# Fitting a nanobody to ETS-domain lacking

How does a binder meet a surface that is both charged and oily? This site on ETS-domain lacking, a protein from Nymphalidae, mixes arginine, lysine and acidic residues with methionine and leucine. Burying nonpolar groups is generally favorable, but stripping water from the charges beside them has a cost.

Target sequence: MPTQARCDRVPPASCDTWGVDLRALQEDDLPLDPRRWSRLEAGRWVSVRGGRPERFPMNGKALCLMTMDMFRAREPEHGLNIYQDFRRRLGKALALQELLEKLSK

Starting nanobody: QVQLVESGGGLVQAGDSLRLSCAASGRTFSSNAMGWFRQAPGKERERVASIDSSGSRTDYADSVKGRFTISRDNAKRTLYLQMNTLKPEDTAVYYCAADAFETGFYWGQGTQVTVSS

The two are predicted to dock like this:
């Protein structure tokens, strides 16, 4: 779990605006939770990572079902890195979800 | 186009074994990676095991490693899942799937496995 960035001693009304740049948490235009990606968003993500989006005709939930080998079979050169990026994003989204669920209960 | 039909599910007791079968019709079985997936009530579908087209490379979810074995017989167009030492947590509908690359996954209709304590 990342440590919350500290605010200065005299913060503005929105500490998150000054202490934590919320745009820095968002790596790109995609939803932070890859399970919420549309097919088009997943395709653009694959393309940016050097893959062929037609080889990944699926949304984020469907991508969650794929193994490393399935990524590598689709993209021998880039598939491992694409897979690792997906799993990293999913891991962060799952960790955040778990934290928010504990706080709301 | 591929049609997948699962069989072999049922009600068993914890510690028992079951063998699931998935019969494939169509032209793409021997060229497709295949997998077994499961979905318990109120949960998302999850990967259980996968196998490449030749049968030489397999992968397993951590929760089933050492207990489940995926295999295939390309001549019979059949995918198998041997499930040993079953636990109540293994209770789910089990789905067979074929990875058809640009077409995505083809899915069977599923077979229920219920493990009672």
């Amino acid at each position: 779990m990342p440590t919350q960035a500290r605010c200065d001693r005299v913060p503005p009304a929105s500490c998150d605006t000054w202490g934590v740049d919320l745009r820095a948490l968002q790596e790109d235009d995609l939803p932070l939770d890859p399970r919420r990606w549309s097919r088009l968003e997943a395709g653009r993500w694959v393309s940016v990572r050097g893959g062929r989006p037609e080889r990944f005709p699926m949304n984020g939930k469907a991508l969650c079902l794929m193994t490393m080998d399935m990524f590598r079979a689709r993209e021998p050169e880039h598939g491992l890195n694409i897979y690792q990026d997906f799993r990293r994003r999913l891991g962060k989204a799952l960790a955040l979800q778990e934290l928010l669920e504990k706080l709301s209960k | 186009q591929v049609q997948l039909v699962e069989s072999g599910g049922g009600l068993v007791q914890a510690g028992d074994s079951l063998r699931l079968s998935c019969a494939a019709s169509g032209r793409t079985f021997s060229s497709n990676a295949m997998g077994w997936f499961r979905q318990a009530p109120g949960k998302e579908r999850e990967r259980v095991a996968s196998i490449d087209s030749s049968g030489s490379r397999t992968d397993y979810a951590d929760s089933v490693k050492g207990r489940f074995t995926i295999s295939r017989d390309n001549a019979k167009r059949t995918l198998y899942l041997q499930m040993n030492t079953l636990k109540p947590e293994d209770t789910a509908v089990y789905y067979c799937a074929a990875d058809a690359f640009e077409t995505g996954f083809y899915w069977g209709q599923g077979t229920q496995v219920t493990v009672s304590s």

Every complex here is modeled, and every binding outcome is predicted from those models, not measured. Numbering runs sequentially along each chain, with no antibody scheme. Each variant is made from, and compared with, the parent, meaning the best design so far.

## CDR2 beside the target's Thr67

The binder's Asp59 only grazes the target's Thr67. How would D59K change engagement with the target? It greatly weakens predicted engagement, and Asp59 stays. No reliable pose emerges. So faint a contact cannot explain the loss, though swapping negative charge for positive may be costly at an arginine-rich site.

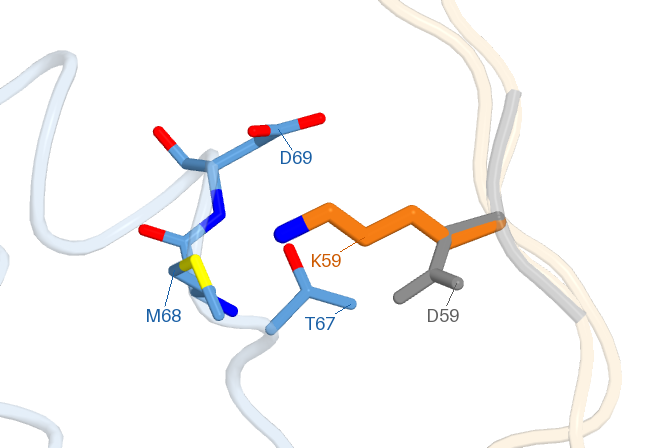
D59K laid onto the parent's pose, with the old side chain gray, the new one orange and target Thr67, Met68 and Asp69 blue. Only one of the repeated predictions is pictured each time, with dashes for its possible hydrogen bonds; the discussion ignores those that don't recur across predictions.

## CDR3 at the target's Arg55 and Arg74

The binder's Glu102 lies against the target's Arg55 and forms a salt bridge with it. What happens to predicted affinity with E102D? It holds about steady, and the parent is kept. The shorter aspartate preserves the bridge, while the binder's Phe101 loses its packing against target Arg55 and Arg74 at little apparent cost.

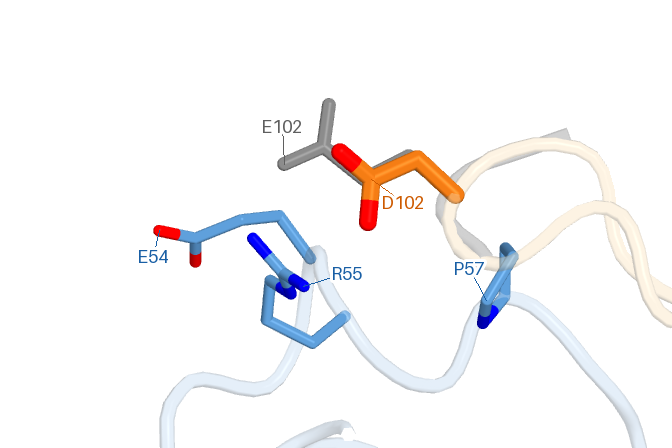
E102D with target Glu54, Arg55 and Pro57.

In the parent, Phe101 rests against the target's Arg55, Ala73 and Arg74. What is F101I likely to do to binding? The prediction is a large enhancement, and this variant becomes the parent. Isoleucine touches the same residues. Elsewhere, the binder's Arg47 gains a hydrogen bond to the backbone of target Leu65, and its Glu102 stops packing against Arg55. A compact aliphatic group may fit the arginines' hydrocarbon stems better than a ring does.

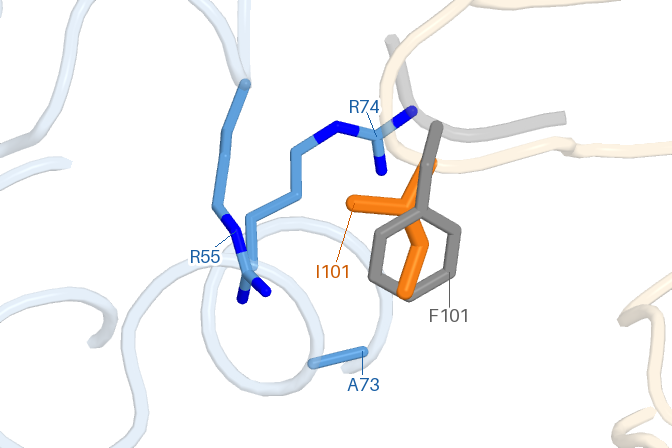
F101I with target Arg55, Ala73 and Arg74.

Ile101 now occupies that patch of the target. Is I101E expected to increase affinity? No, a large decrease is expected, with no dependable pose. An acid near arginines sounds attractive, but this position probably needs nonpolar packing more than a charge partner.

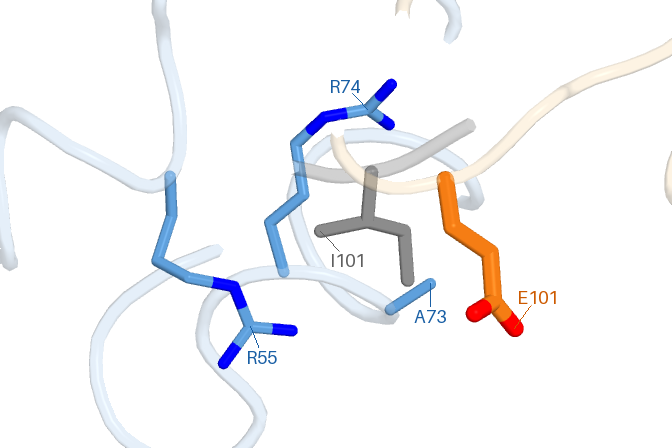
I101E beside target Arg55, Ala73 and Arg74.

How would I101T, which keeps isoleucine's branching at the same patch, change engagement? Modeled engagement weakens sharply, and the binder's placement becomes uncertain. Threonine is shorter and carries a hydroxyl, so branching alone seems insufficient.

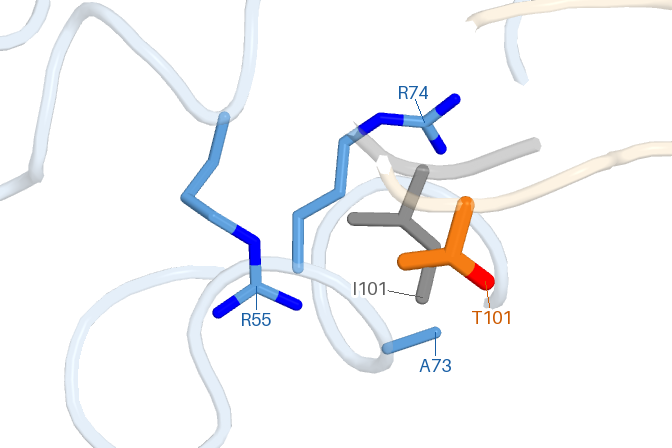
I101T near target Arg55, Ala73 and Arg74.

What happens to predicted affinity when I101Y puts a phenol where isoleucine meets the arginines and alanine? It falls steeply. Tyrosine packs against target Arg74 and makes a backbone hydrogen bond with it, but leaves Arg55 and Ala73. The binder's Arg47 also loses its bond to target Leu65. As with phenylalanine, a ring may seat the loop poorly.

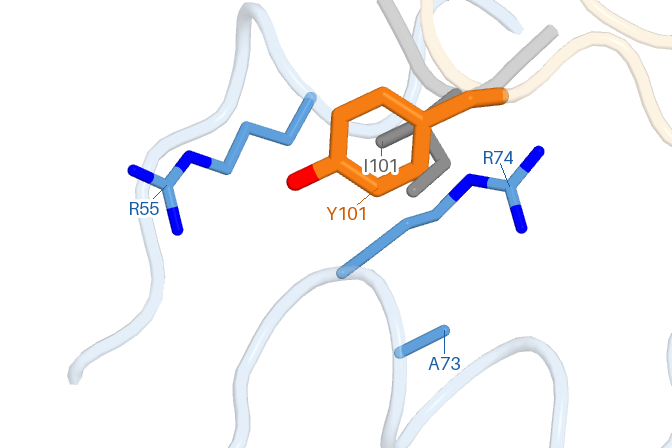
I101Y with target Arg55, Ala73 and Arg74.

Nearby, the binder's Asp99 leans on target Met70 and forms a salt bridge with Arg74. What is D99L likely to do to binding? It is predicted to diminish it greatly, and no trustworthy complex results. Leucine has a similar outline but no charge, so the missing bridge is a plausible cause.

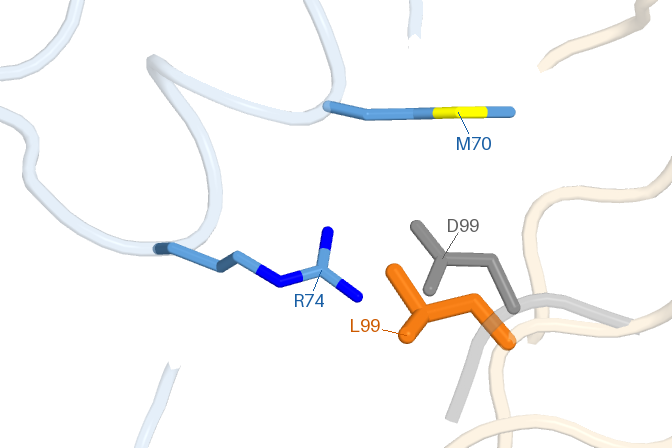
D99L laid onto the parent's pose, with target Met70 and Arg74.

Back at Ile101, which covers target Ala73 and the nearby arginines, is I101S expected to increase affinity? No, a steep decrease is expected, and the pose is unresolved. Serine is probably too small and polar to replace that packing.

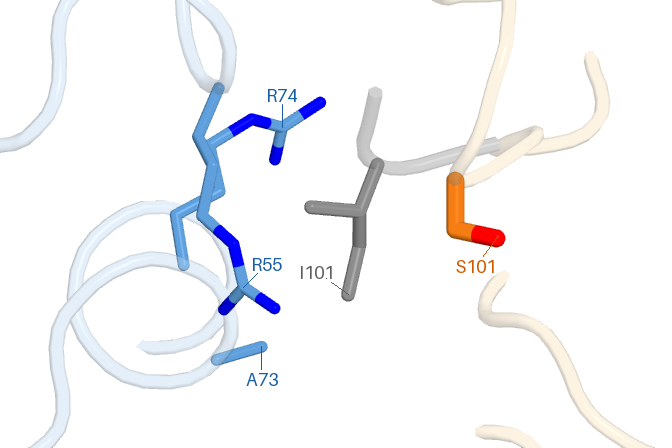
I101S laid onto the parent's pose, with target Arg55, Ala73 and Arg74.

How would D99E, lengthening the acid that meets target Met70 and Arg74, change engagement? It severely weakens predicted engagement, leaving no clear pose. The charge is unchanged, which suggests that the carboxylate's exact reach matters.

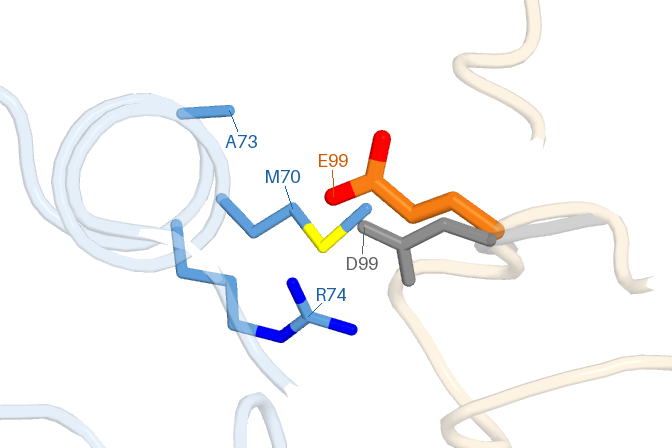
D99E laid onto the parent's pose, with target Met70, Ala73 and Arg74.

And what happens to predicted affinity when D99W replaces that partner of Arg74 with an indole? It drops a long way, again without a credible pose. Tryptophan removes the charge and adds bulk where a short acid seems to be needed. Asp99 stays.

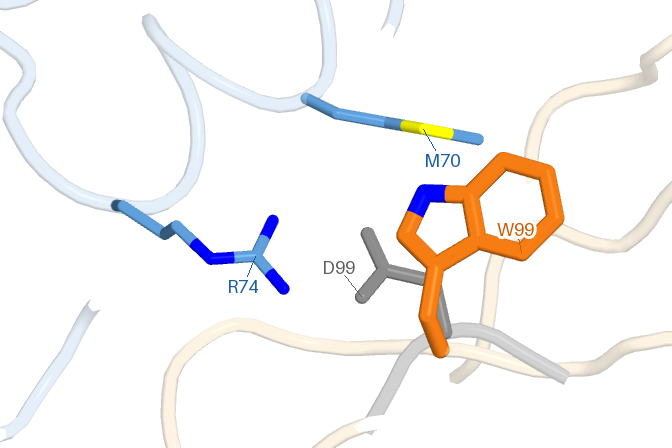
D99W laid onto the parent's pose, with target Met70 and Arg74.

## CDR2 and CDR3 around the target's methionines

The binder's Gly104, in CDR3, brushes target Pro57, Met58 and Arg74. What is G104W likely to do to binding? It is predicted to diminish it. Tryptophan does reach target Met58, Ala62, Leu65 and Met66. However, the binder loses the Arg47 hydrogen bond to Leu65, the packing of Ile101 on Arg55 and that of Phe105 on Met66. The new contacts apparently do not repay those displaced.

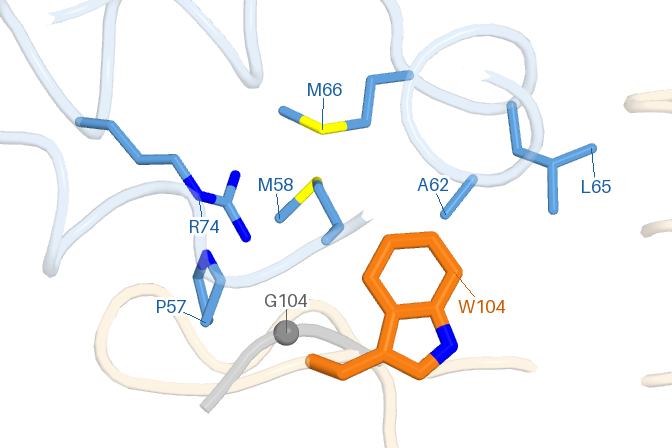
G104W among target Pro57, Met58, Ala62, Leu65, Met66 and Arg74.

In CDR2, Ser50 makes only glancing contact with target Thr67 and Met70. Is S50G expected to increase affinity? No, a decrease is expected. Glycine makes no consistent target contact. The binder's Glu102 regains packing against Arg55, while its Ile101 loses Ala73. Serine may help hold the binding surface in shape, though the contacts do not settle this.

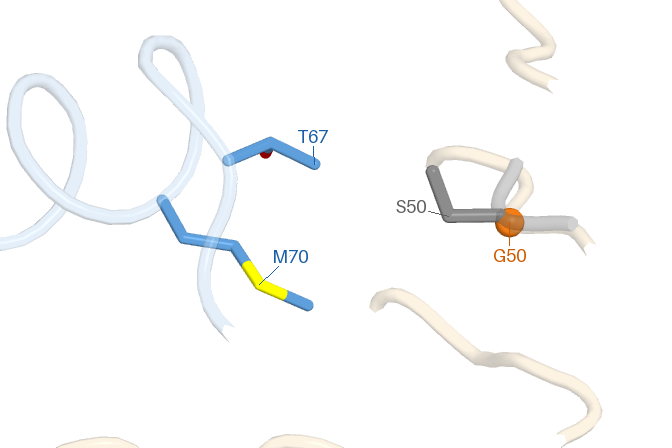
S50G with target Thr67 and Met70.

How would G104L change engagement, placing leucine where glycine skims target Pro57, Met58 and Arg74? Computed engagement weakens greatly, and no pose can be trusted. The loop may need glycine's small size or backbone freedom, although bulk alone cannot explain why leucine fares worse than tryptophan.

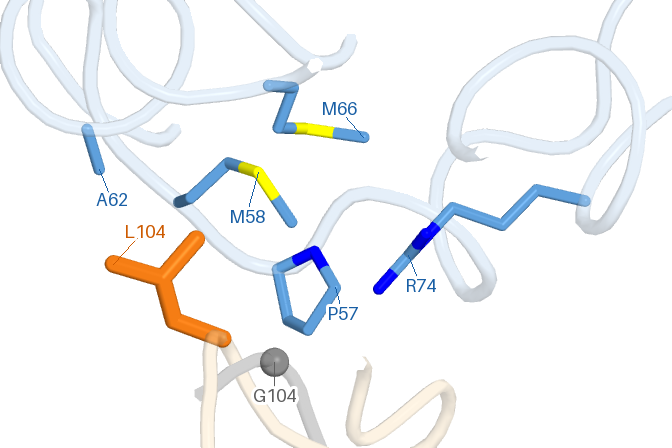
G104L among target Pro57, Met58, Ala62, Met66 and Arg74.

The parent still has Ile101 against target Arg55, Ala73 and Arg74. What happens to predicted affinity with I101P? It falls sharply, with no reliable placement. Proline is nonpolar, but it restricts the backbone and probably cannot reproduce isoleucine's reach.

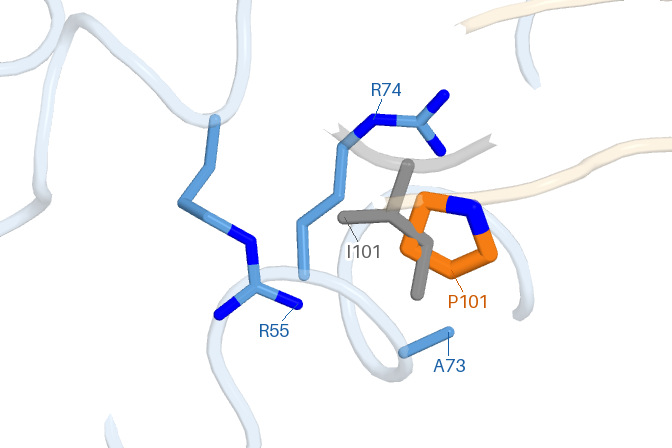
I101P beside target Arg55, Ala73 and Arg74.

What is D59R likely to do to binding, at the CDR2 aspartate that grazes target Thr67? The prediction is a large loss, and the complex is poorly defined. Arginine thus repeats the lysine result, supporting the inference that reversing this charge is unfavorable.

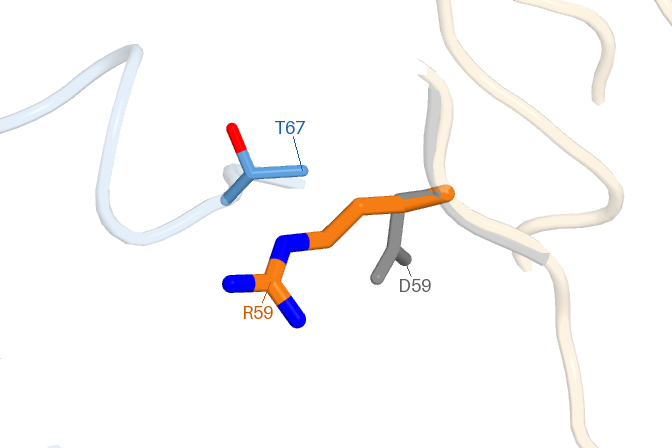
D59R laid onto the parent's pose, with target Thr67.

The binder's Phe105, in CDR3, sits against target Met66 and Met70. Is F105M expected to increase affinity? No, a large decrease is expected, and no convincing pose is found. The target's flexible methionines may pack better against a broad, rigid ring than against another flexible chain.

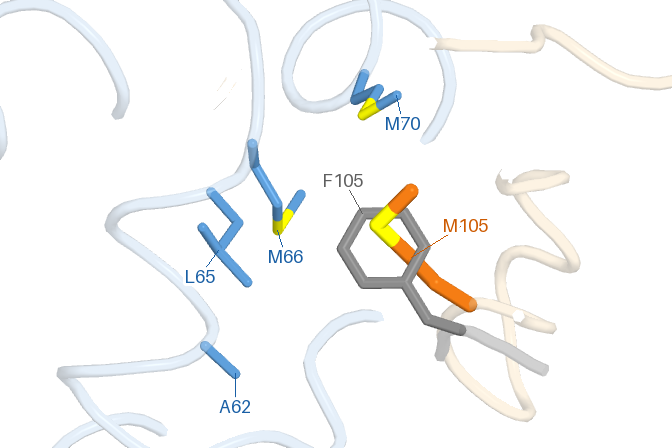
F105M with target Ala62, Leu65, Met66 and Met70.

## CDR3 beside the target's Arg55 and Pro57

The binder's Thr103 just reaches target Pro57. How would T103E change engagement? It strengthens predicted engagement, and F101I+T103E becomes the parent. Glutamate still only skims Pro57. Elsewhere in the binder, Asp59 now packs against target Thr67 and Glu102 against Arg55, while Ile101 loses Ala73. No new salt bridge explains the gain, but longer-range attraction to this basic site may contribute.

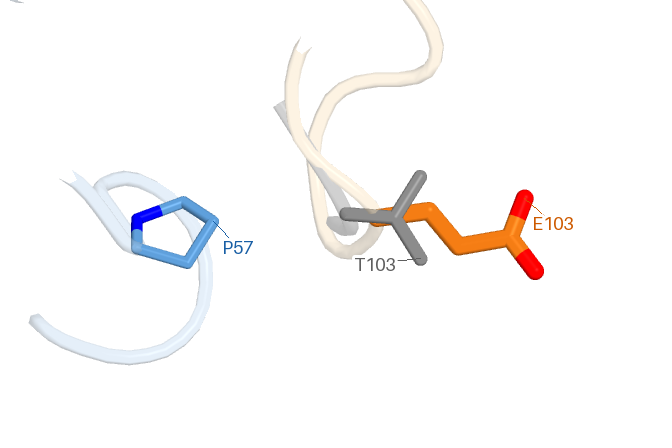
T103E beside target Pro57.

The parent's Glu102 both packs and pairs its charge with target Arg55. What happens to predicted affinity with E102M? It stays about level, and Glu102 is retained. Methionine gives up the salt bridge and lies against target Glu54 and Arg55, so broader packing may offset the lost charge pair.

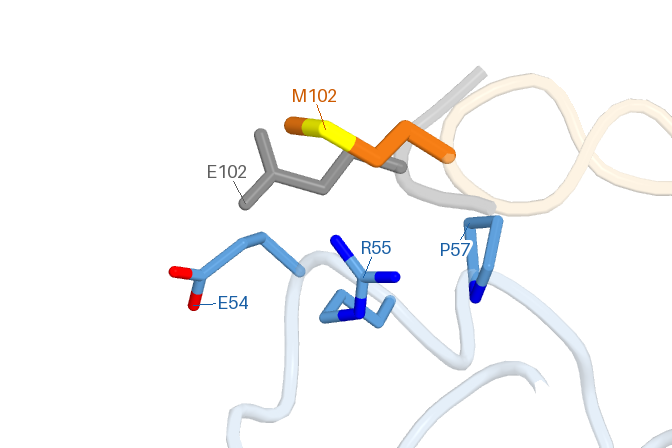
E102M with target Glu54, Arg55 and Pro57.

The binder's Ile101 now packs only against target Arg55. What is I101V, trimming a single carbon, likely to do to binding? It is predicted to diminish it greatly. Valine still touches Arg55, so the contacts do not explain the drop. Isoleucine's extra length may simply fill the space better.

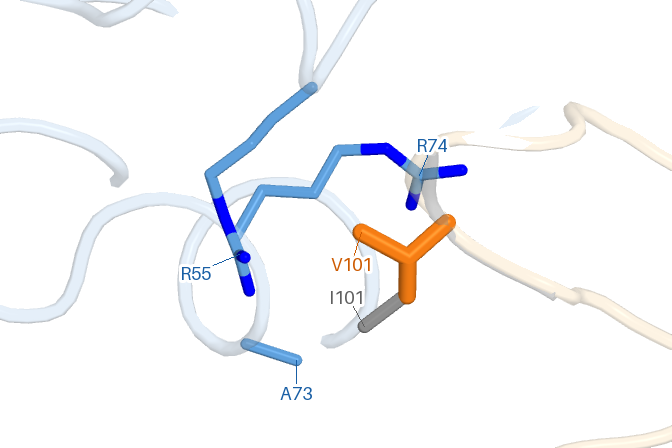
I101V near target Arg55, Ala73 and Arg74.

## The whole interface

The best design is F101I+T103E. It is predicted to bind far better than the starting nanobody, and its interface is modeled with confidence.

Final sequence: QVQLVESGGGLVQAGDSLRLSCAASGRTFSSNAMGWFRQAPGKERERVASIDSSGSRTDYADSVKGRFTISRDNAKRTLYLQMNTLKPEDTAVYYCAADAIEEGFYWGQGTQVTVSS

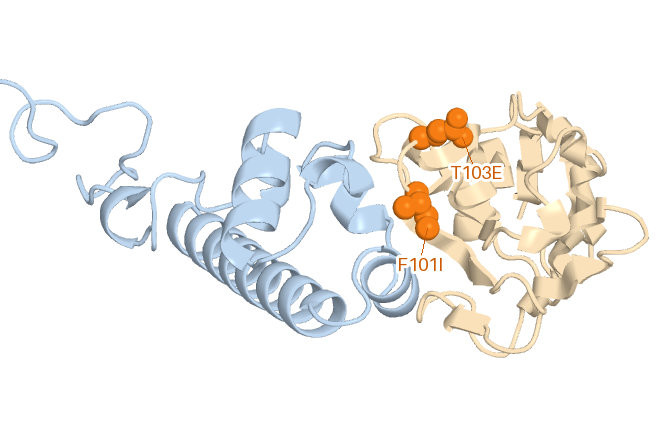
The whole final complex, with the target pale blue, the binder pale orange and the side chains that differ from the start as orange spheres.

So what does this target want from a binder? In CDR3, the predictions favor a short acid at 99 to pair with target Arg74, isoleucine at 101 against Arg55, and phenylalanine at 105 against Met70. They also favor glutamate over threonine at 103, and glycine at 104. Position 102 is more forgiving, accepting either acid or methionine.

Around that loop, the binder's Phe37 and Trp107 cover target Leu65, its Arg47 and Asp59 rest on Thr67, and its Glu44 and Arg57 form salt bridges with Lys61 and Asp69, respectively. Of these binder positions only 59 is varied, so the importance of the others rests on modeled contacts alone.

The predictions argue against positive charge at 59, removing the side chain at 50, adding bulk at 104, and aromatic, polar or smaller residues at 101. Even mutations as mild as D99E, I101V and F105M fare badly, suggesting that these positions need a particular shape as well as suitable chemistry.